An antibody Fv against a bacterial plasmid stabilization protein

The surface that this antibody covered on its target, a bacterial plasmid stabilization protein, consisted mainly of a loop carrying a lysine, a leucine and an aspartate, and of aromatic side chains on the strands beside it. All structures and binding outcomes here were computed, and none was checked by experiment.

Target sequence: MEIFQTADFTKQLRKFPKDSLRLYMVQEKRFRENLRDPRLHMKKLQGLDGVYSFRVTRLYRVLFYFQSSDAVVFFAIGHRKDVYR

Starting antibody: VH: QITLKESGPTLVKPTQTLTLTCTVSGFSRTSNAVNWIRQPPGKALEWLGVIILSIFNIYNAAFMSRLTITKDNSKNQVVLTMNNMDPVDTATYYCARISLDSDSSDLAYWGQGTLVTVSS VL: DIQMTQSPSSLSASVGDRVTITCKASQDRDLSLAWYQQKPGKAPKLLIYDNHKRFTGVPDRFSGSGYGTDFTFTISSLQPEDIATYFCQQRFFMKRTFGQGTKLEIK

The two are predicted to dock like this:
Amino acid sequence: MEIFQTADFTKQLRKFPKDSLRLYMVQEKRFRENLRDPRLHMKKLQGLDGVYSFRVTRLYRVLFYFQSSDAVVFFAIGHRKDVYR
Amino acid sequence: QITLKESGPTLVKPTQTLTLTCTVSGFSRTSNAVNWIRQPPGKALEWLGVIILSIFNIYNAAFMSRLTITKDNSKNQVVLTMNNMDPVDTATYYCARISLDSDSSDLAYWGQGTLVTVSS
Amino acid sequence: DIQMTQSPSSLSASVGDRVTITCKASQDRDLSLAWYQQKPGKAPKLLIYDNHKRFTGVPDRFSGSGYGTDFTFTISSLQPEDIATYFCQQRFFMKRTFGQGTKLEIK
């Protein structure tokens, strides 16, 4: 699975503390190897056509969509309270 | 009850920029995924694009060079801007969205549409 | 790009008739197909999604089926209020393409 990141995603990710960034890198690797890995807790978001989420921690989410069968675009990362705004 | 309503000019001259506004009723989640679709008179519908969460857009490749969709969260409004209008762009323009309460990802809620005529 | 070819372009039928409309996709993808009804001067109404599921409030006489490239929409017993144009829409990820439509008239 090829992963692309938007400029907004990269900007948001740079604000993460080092410990949270480390956990993101673990989850990114899991996603790249198997996006159906149950440790990702991937969900299709109801009411947001074609948007999916996976967990970084219990509280943080990455939002993405499929550009093709073989490519995804990560466009948002943040606290579950805020990232869907 | 979700309602969407298109507003803007009904007549535009060739080469001018069209700006249409979709006003969505209710709370902010009702405008978090808004599509624009058009229908030339007597012809098939054409999907133009979608804006999701104010920041994420996907456009139809045929229009992406002159099409911008933005969102004004303070007014629950989504704005379509289309540059360099031509008489072939004469159509009824709709905003639409998928259901919030269904597992469907197809367009359940539509505005009434607004006819835009492009002519001298 | 996936093109949708809809047939027939128009048809006339009597009240109580079974009406069948088809859409054919130019490529075999795992498509999500929807069917809409549009009356003159009105916005489309969603009838069928995900090839066969009826949207909320849609009467049982409307149904959809198909897979691969061949999709079918059926009205089991035509009613006077079903005079409209019907069209399919494929969805591949977030992109949408509509068929040209079928104008349905009552004899």
């Amino acid at each position: 699975m090829e992963i692309f990141q938007t400029a907004d995603f990269t900007k948001q990710l740079r604000k993460f503390p080092k410990d949270s960034l480390r956990l993101y890198m673990v989850q990114e690797k899991r996603f790249r190897e198997n996006l159906r890995d149950p440790r990702l807790h991937m969900k299709k978001l109801q009411g947001l056509d074609g948007v999916y989420s996976f967990r970084v921690t219990r509280l943080y989410r990455v939002l993405f969509y499929f550009q093709s069968s073989d490519a995804v675009v990560f466009f948002a990362i943040g606290h579950r309270k805020d990232v869907y705004r | 009850q979700i309602t969407l309503k298109e507003s803007g000019p009904t007549l535009v001259k060739p080469t001018q920029t069209l700006t249409l506004t979709c006003t969505v009723s209710g709370f902010s989640r009702t405008s978090n995924a808004v599509n624009w679709i058009r229908q030339p008179p007597g012809k098939a519908l054409e999907w133009l694009g979608v804006i999701i969460l104010s920041i994420f857009n996907i456009y139809n490749a045929a229009f992406m060079s002159r099409l911008t969709i933005t969102k004004d969260n303070s007014k629950n409004q989504v704005v379509l801007t289309m540059n360099n209008m031509d008489p072939v762009d004469t159509a009824t323009y709709y905003c639409a969205r998928i259901s919030l309460d269904s597992d469907s990802s197809d367009l359940a809620y539509w505005g009434q549409g607004t006819l835009v005529t492009v002519s001298s | 790009d996936i093109q949708m070819t809809q047939s027939p372009s128009s048809l006339s039928a009597s009240v109580g008739d079974r009406v069948t409309i088809t859409c054919k996709a130019s490529q075999d993808r795992d498509l999500s197909l929807a069917w809409y009804q549009q009356k003159p001067g009105k916005a489309p109404k969603l009838l069928i999604y995900d090839n066969h599921k009826r949207f909320t409030g849609v009467p049982d006489r409307f149904s959809g089926s198909g897979y691969g490239t061949d999709f079918t929409f059926t009205i089991s017993s035509l009613q006077p209020e079903d005079i409209a144009t019907y069209f399919c829409q494929q969805r591949f990820f977030m992109k949408r393409t509509f068929g040209q439509g079928t104008k349905l008239e009552i004899k």

Numbering runs sequentially along each chain, without an antibody scheme. In the starting model, the first reference, CDR-H3 followed the target loop from K44 to D49, and CDR-H1 lay against target L48. CDR-H2 covered a hydrophobic patch including target V51, Y65 and F75, while CDR-L3 paired with target D49 and reached toward target F66, S68 and S69.

Step 1. Where heavy-chain I58F was made, predicted affinity fell steeply. This CDR-H2 isoleucine had rested against target Y65, and with phenylalanine the antibody could not be placed reliably. The rigid ring may have needed more room than the site offered.

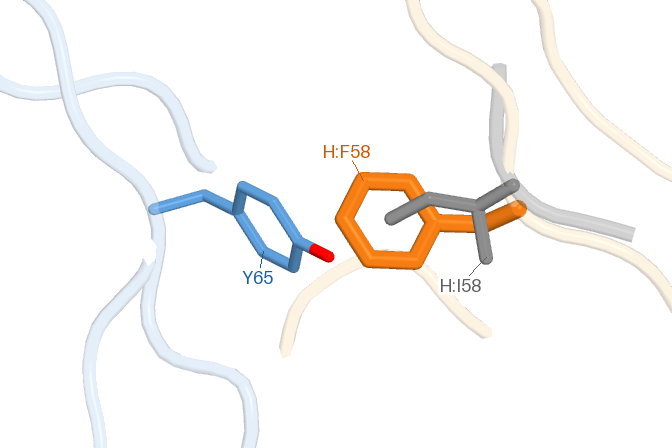
Heavy-chain I58F beside target Y65, laid onto the earlier pose, with the old side chain gray, the new one orange and the target blue. The close-ups each come from a single predicted structure, whose polar contacts are dashed; a bond that most other predictions lack is treated as absent in the text.

Step 2. The heavy-chain L100T variant was predicted to engage the target about as strongly as the reference did. In CDR-H3, a backbone hydrogen bond to target Q46 gave way to glancing contact with Q46 and G47, and heavy-chain L53 left target Y84. Neither loss seemed costly, but the replacement was not kept.

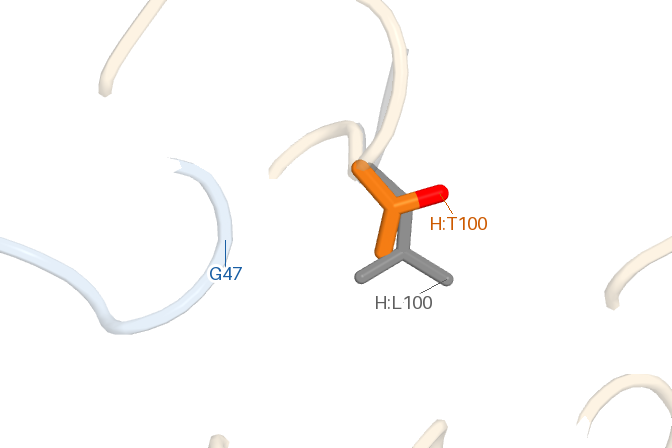
Heavy-chain L100T beside target G47.

Step 3. Per the model, binding after heavy-chain F56Y and L100I moved far below the reference. F56 had lain against target Y65 and F75, and the L100 backbone had bonded to target Q46; the variant had no dependable binding mode. A hydroxyl in a hydrophobic patch or a branched side chain cramping CDR-H3 could have been responsible.

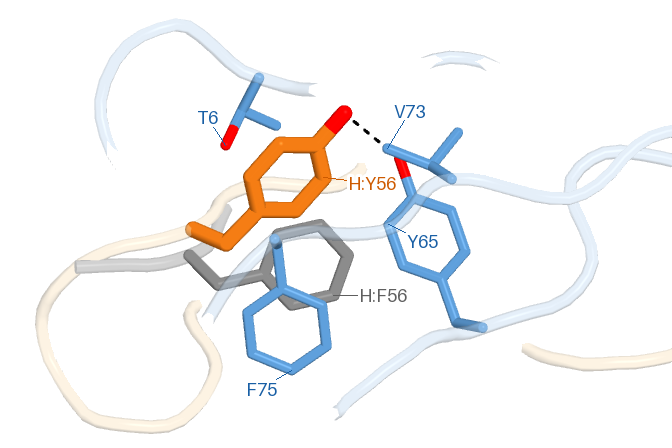
Heavy-chain F56Y among target T6, Y65, V73 and F75.

Step 4. The antibody was changed by heavy-chain I58L and light-chain F93V, with essentially no net effect on predicted binding. Leucine only grazed target Y65, and valine met target Q67 where the CDR-L3 phenylalanine had covered F66, S68 and S69. That ring thus appeared dispensable. The reference stayed.

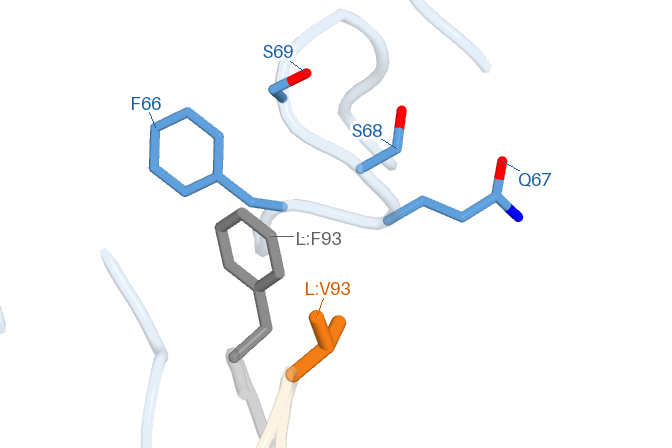
Light-chain F93V with target F66, Q67, S68 and S69.

Step 5. Heavy-chain N32S probably left the antibody binding just as tightly, according to the model. The CDR-H1 asparagine had leaned on target L48, whereas the shorter serine only skimmed G47 and L48, and light-chain M94 lost touch with target G50. These contacts apparently mattered little, and asparagine remained.

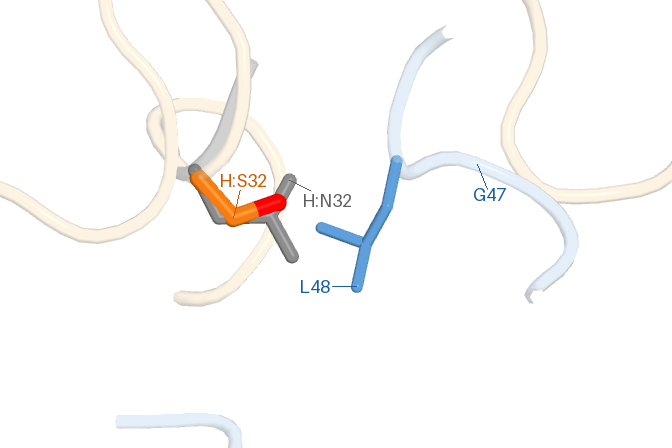
Heavy-chain N32S beside target G47 and L48.

Step 6. Where light-chain F92S and F93N were made, predicted affinity climbed. Position 92 had no steady target contact before or after. At 93, the ring's contacts with target F66, S68 and S69 were exchanged for a hydrogen bond to the F66 backbone and contact with Q67; an amide suits the exposed backbone of a strand. Light-chain R91 gained a salt bridge to target D49, while heavy-chain S102 and S105 lost their bonds to target Q46 and K44. Neither replacement could be credited alone, and both entered the new reference.

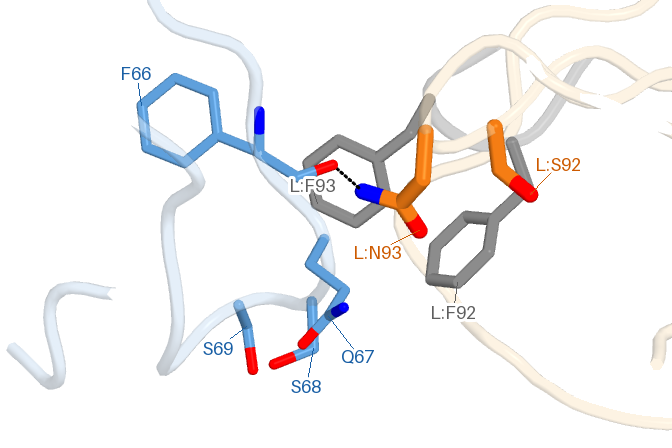
Light-chain F93N and F92S with target F66, Q67, S68 and S69.

Step 7. The heavy-chain R97H variant was predicted to engage the target far less strongly than the reference did. The CDR-H3 arginine had hydrogen-bonded to the backbone of target G47, and without it no trustworthy complex emerged. Histidine was probably too short to make that bond.

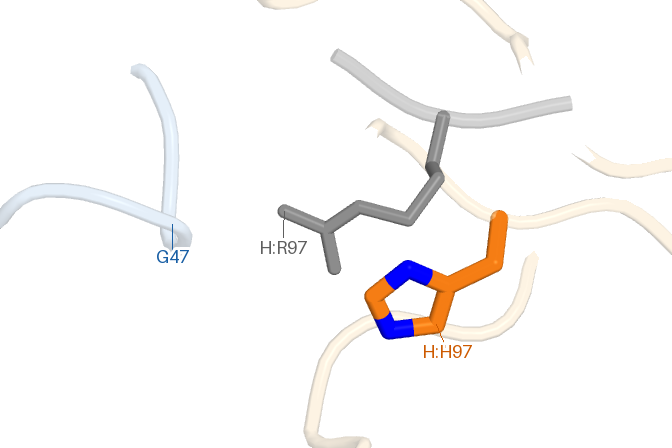
Heavy-chain R97H beside target G47.

Step 8. Modelled binding after heavy-chain I58F and light-chain M94S moved sharply downward. I58 had touched target Y65, and M94 had spread across target D49, G50, V51 and Y65. The variant's placement was uncertain. Since I58F had already done comparable damage alone, the serine's share could not be judged.

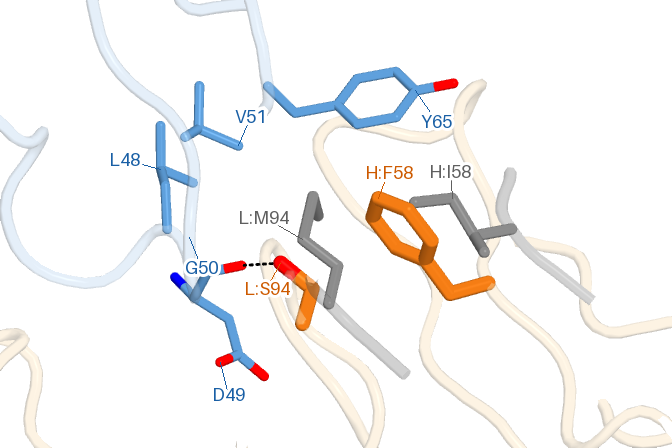
Light-chain M94S and heavy-chain I58F with target L48, D49, G50, V51 and Y65.

Step 9. The antibody was changed by heavy-chain S99Y and light-chain N93V, and severe impairment of predicted binding followed. No convincing arrangement was found. Valine could not supply the asparagine's bond to the target F66 backbone, though it had been tolerated on another background in step 4. That cast suspicion on the bulky tyrosine, placed where serine had just brushed target G47.

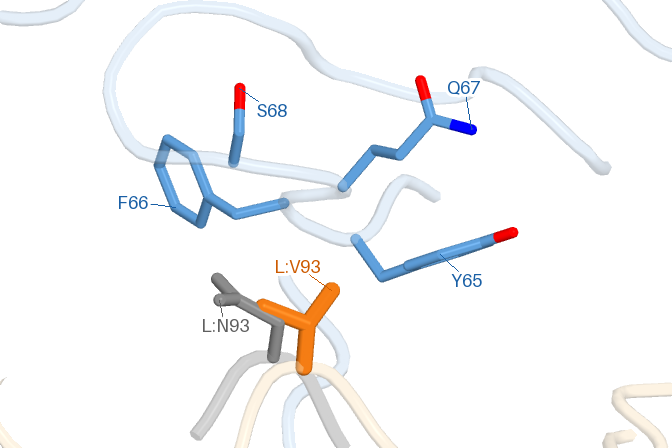
Light-chain N93V with target Y65, F66, Q67 and S68.

Step 10. Light-chain R91H probably left the antibody binding less tightly, as modelled. The salt bridge from CDR-L3 to target D49 became a hydrogen bond, and heavy-chain N35 lost its own bond to that aspartate. A mostly neutral histidine seemed a poorer partner for the carboxylate, and arginine stayed.

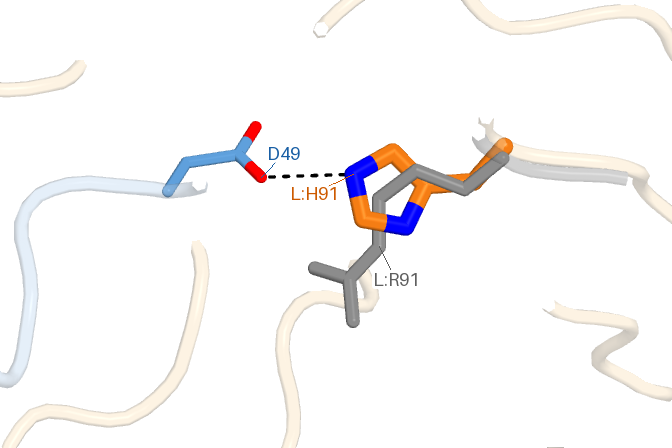
Light-chain R91H beside target D49.

Step 11. With heavy-chain F56V, predicted affinity rose. Valine kept the contacts with target Y65 and F75, while heavy-chain L53 and I55 newly reached target F75 and heavy-chain I52 reached target D49. A smaller hydrophobic side chain may have let the whole of CDR-H2 settle closer. This variant became the reference.

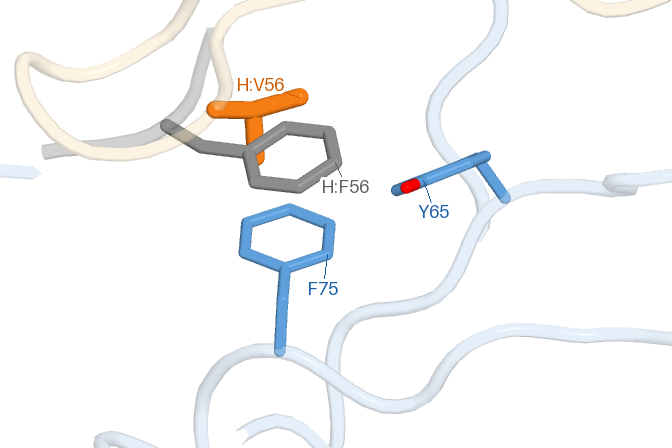
Heavy-chain F56V with target Y65 and F75.

Step 12. The variant with heavy-chain L53F and light-chain R91K was predicted to engage the target less strongly than the reference did. Phenylalanine added target L63 and R85 to the leucine's partners, L48, F75 and Y84, and lysine retained the salt bridge to target D49. However, heavy-chain I52 came away from target L48 and D49. The ring may have propped CDR-H2 up, or lysine may have substituted imperfectly for arginine.

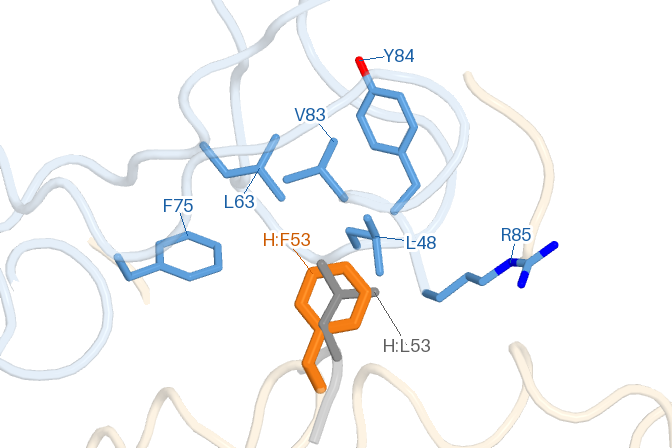
Heavy-chain L53F among target L48, L63, F75, V83, Y84 and R85.

Step 13. Per the model, binding after heavy-chain L100I and light-chain R96G dropped far below the reference. The complex could not be modelled with confidence. L100 had only fleeting contact with target Q46 and G47, whereas R96 had formed a salt bridge with target D49. Losing that charge was a plausible cause, although L100I had also featured in the collapse at step 3.

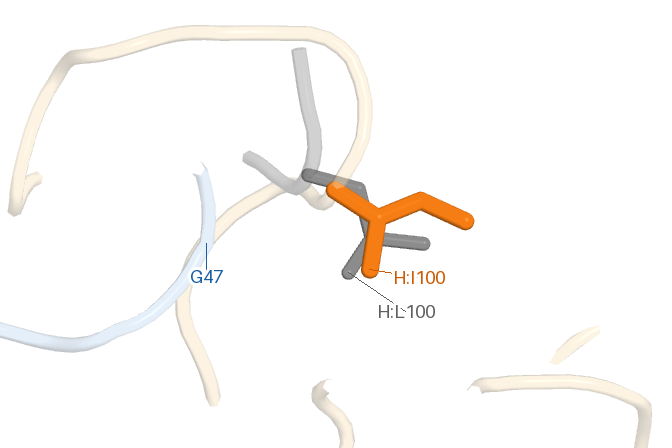
Heavy-chain L100I beside target G47.

Step 14. The antibody was changed by heavy-chain L100W and light-chain S32E, and predicted binding was enhanced. Position 100 went from slight contact to a backbone-to-backbone hydrogen bond with target G47, and the heavy-chain D101 backbone bonded to target Q46, so tryptophan may have acted through loop shape. In CDR-L1, where serine had made no lasting contact, the longer, acidic glutamate formed a salt bridge with target K44. Both were carried into the reference, their contributions unseparated.

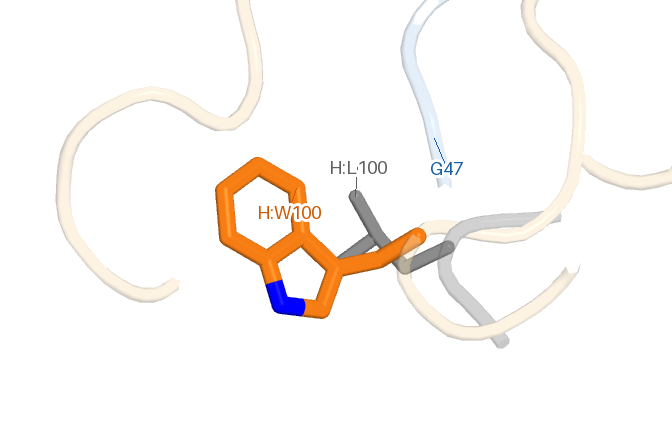
Heavy-chain L100W beside target G47.

Step 15. Where light-chain M94Q was made, predicted affinity declined. Glutamine kept the methionine's contacts with target G50 and Y65 and added a hydrogen bond to the target D49 backbone, but heavy-chain I52 lost target L48. The new bond perhaps failed to repay the cost of burying a polar amide.

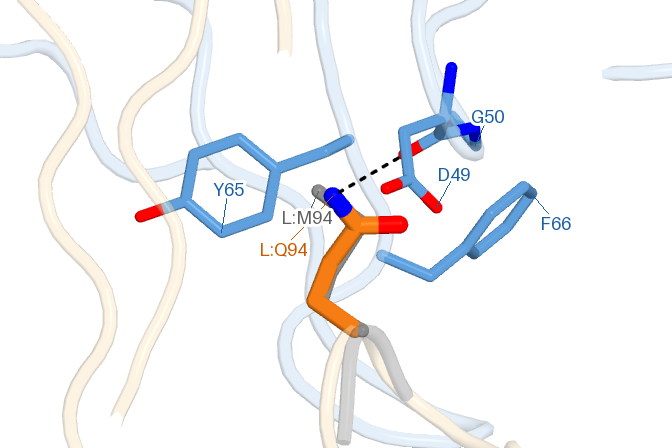
Light-chain M94Q with target D49, G50, Y65 and F66.

Step 16. The variant with heavy-chain S54Y and light-chain M94Q was predicted to engage the target far less strongly than the reference did. Glutamine behaved as in step 15, so the deeper loss pointed to the CDR-H2 tyrosine. Neither residue at 54 touched the target steadily, leaving that extra cost unexplained by contacts.

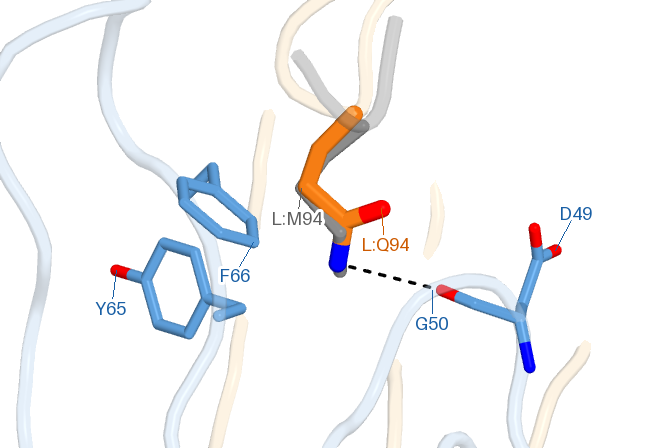
Light-chain M94Q in step 16, with target D49, G50, Y65 and F66.

Step 17. Computed binding after light-chain F55A and M94Q moved downward from the reference. Glutamine again bonded to the target D49 backbone, and heavy-chain N32 lost target L48. Light-chain position 55, in CDR-L2, had no stable target contact either way. The loss resembled that from M94Q alone, suggesting that alanine changed little.

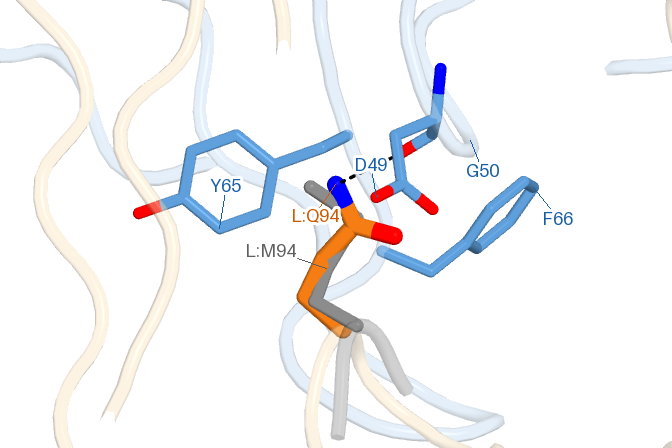
Light-chain M94Q in step 17, with target D49, G50, Y65 and F66.

Step 18. Heavy-chain A108D was expected to leave the antibody binding much less tightly. The alanine, at the base of CDR-H3, had no persistent target contact, and the variant could not be positioned reliably. Contacts did not explain this, though a new charge might have disturbed the loop's conformation.

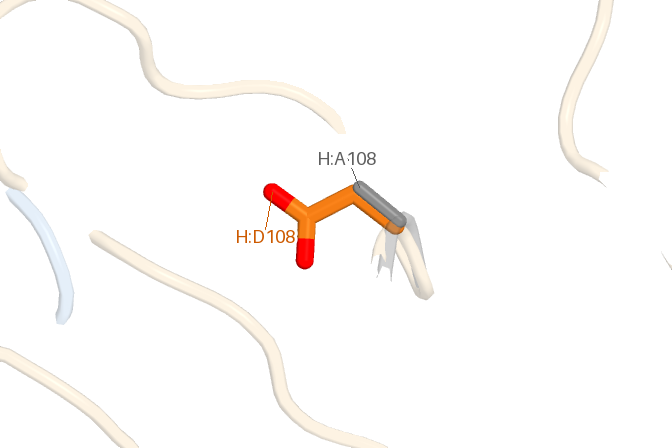
Heavy-chain A108D laid onto the earlier pose, with no target residue near enough to draw.

The best design came from step 14 and carried heavy-chain F56V and L100W with light-chain S32E, F92S and F93N. Its interface was modelled confidently, and its predicted binding was far better than at the start.

Final antibody: VH: QITLKESGPTLVKPTQTLTLTCTVSGFSRTSNAVNWIRQPPGKALEWLGVIILSIVNIYNAAFMSRLTITKDNSKNQVVLTMNNMDPVDTATYYCARISWDSDSSDLAYWGQGTLVTVSS VL: DIQMTQSPSSLSASVGDRVTITCKASQDRDLELAWYQQKPGKAPKLLIYDNHKRFTGVPDRFSGSGYGTDFTFTISSLQPEDIATYFCQQRSNMKRTFGQGTKLEIK

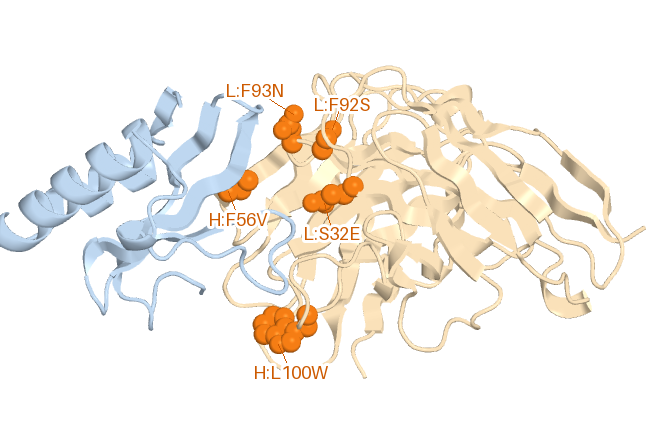
The final complex, with the target pale blue, the antibody pale orange and the side chains that differ from the start as orange spheres.

On the target loop, the predictions favored complementary charges and backbone hydrogen bonds. Target D49 was held by light-chain R91 and R96 and by heavy-chain N35, and target K44 by an acidic side chain at light-chain 32. The backbone of target G47 was met by the long arginine at heavy-chain 97 and by the CDR-H3 backbone, with tryptophan at 100.

Over target L48, Y65 and F75, they favored aliphatic side chains of modest size: heavy-chain I52, L53, I55, V56 and I58, and light-chain M94. Small polar residues at light-chain 92 and 93 together did better than phenylalanines. The predictions argued against histidine at heavy-chain 97 or light-chain 91, glutamine at light-chain 94, phenylalanine at heavy-chain 58, tyrosine at heavy-chain 54 and aspartate at heavy-chain 108. Rings introduced at heavy-chain 53 or 99 were also suspect, although tested only in pairs. Extra contacts at one residue did not improve predicted binding in the variants where heavy-chain I52 lost its hold.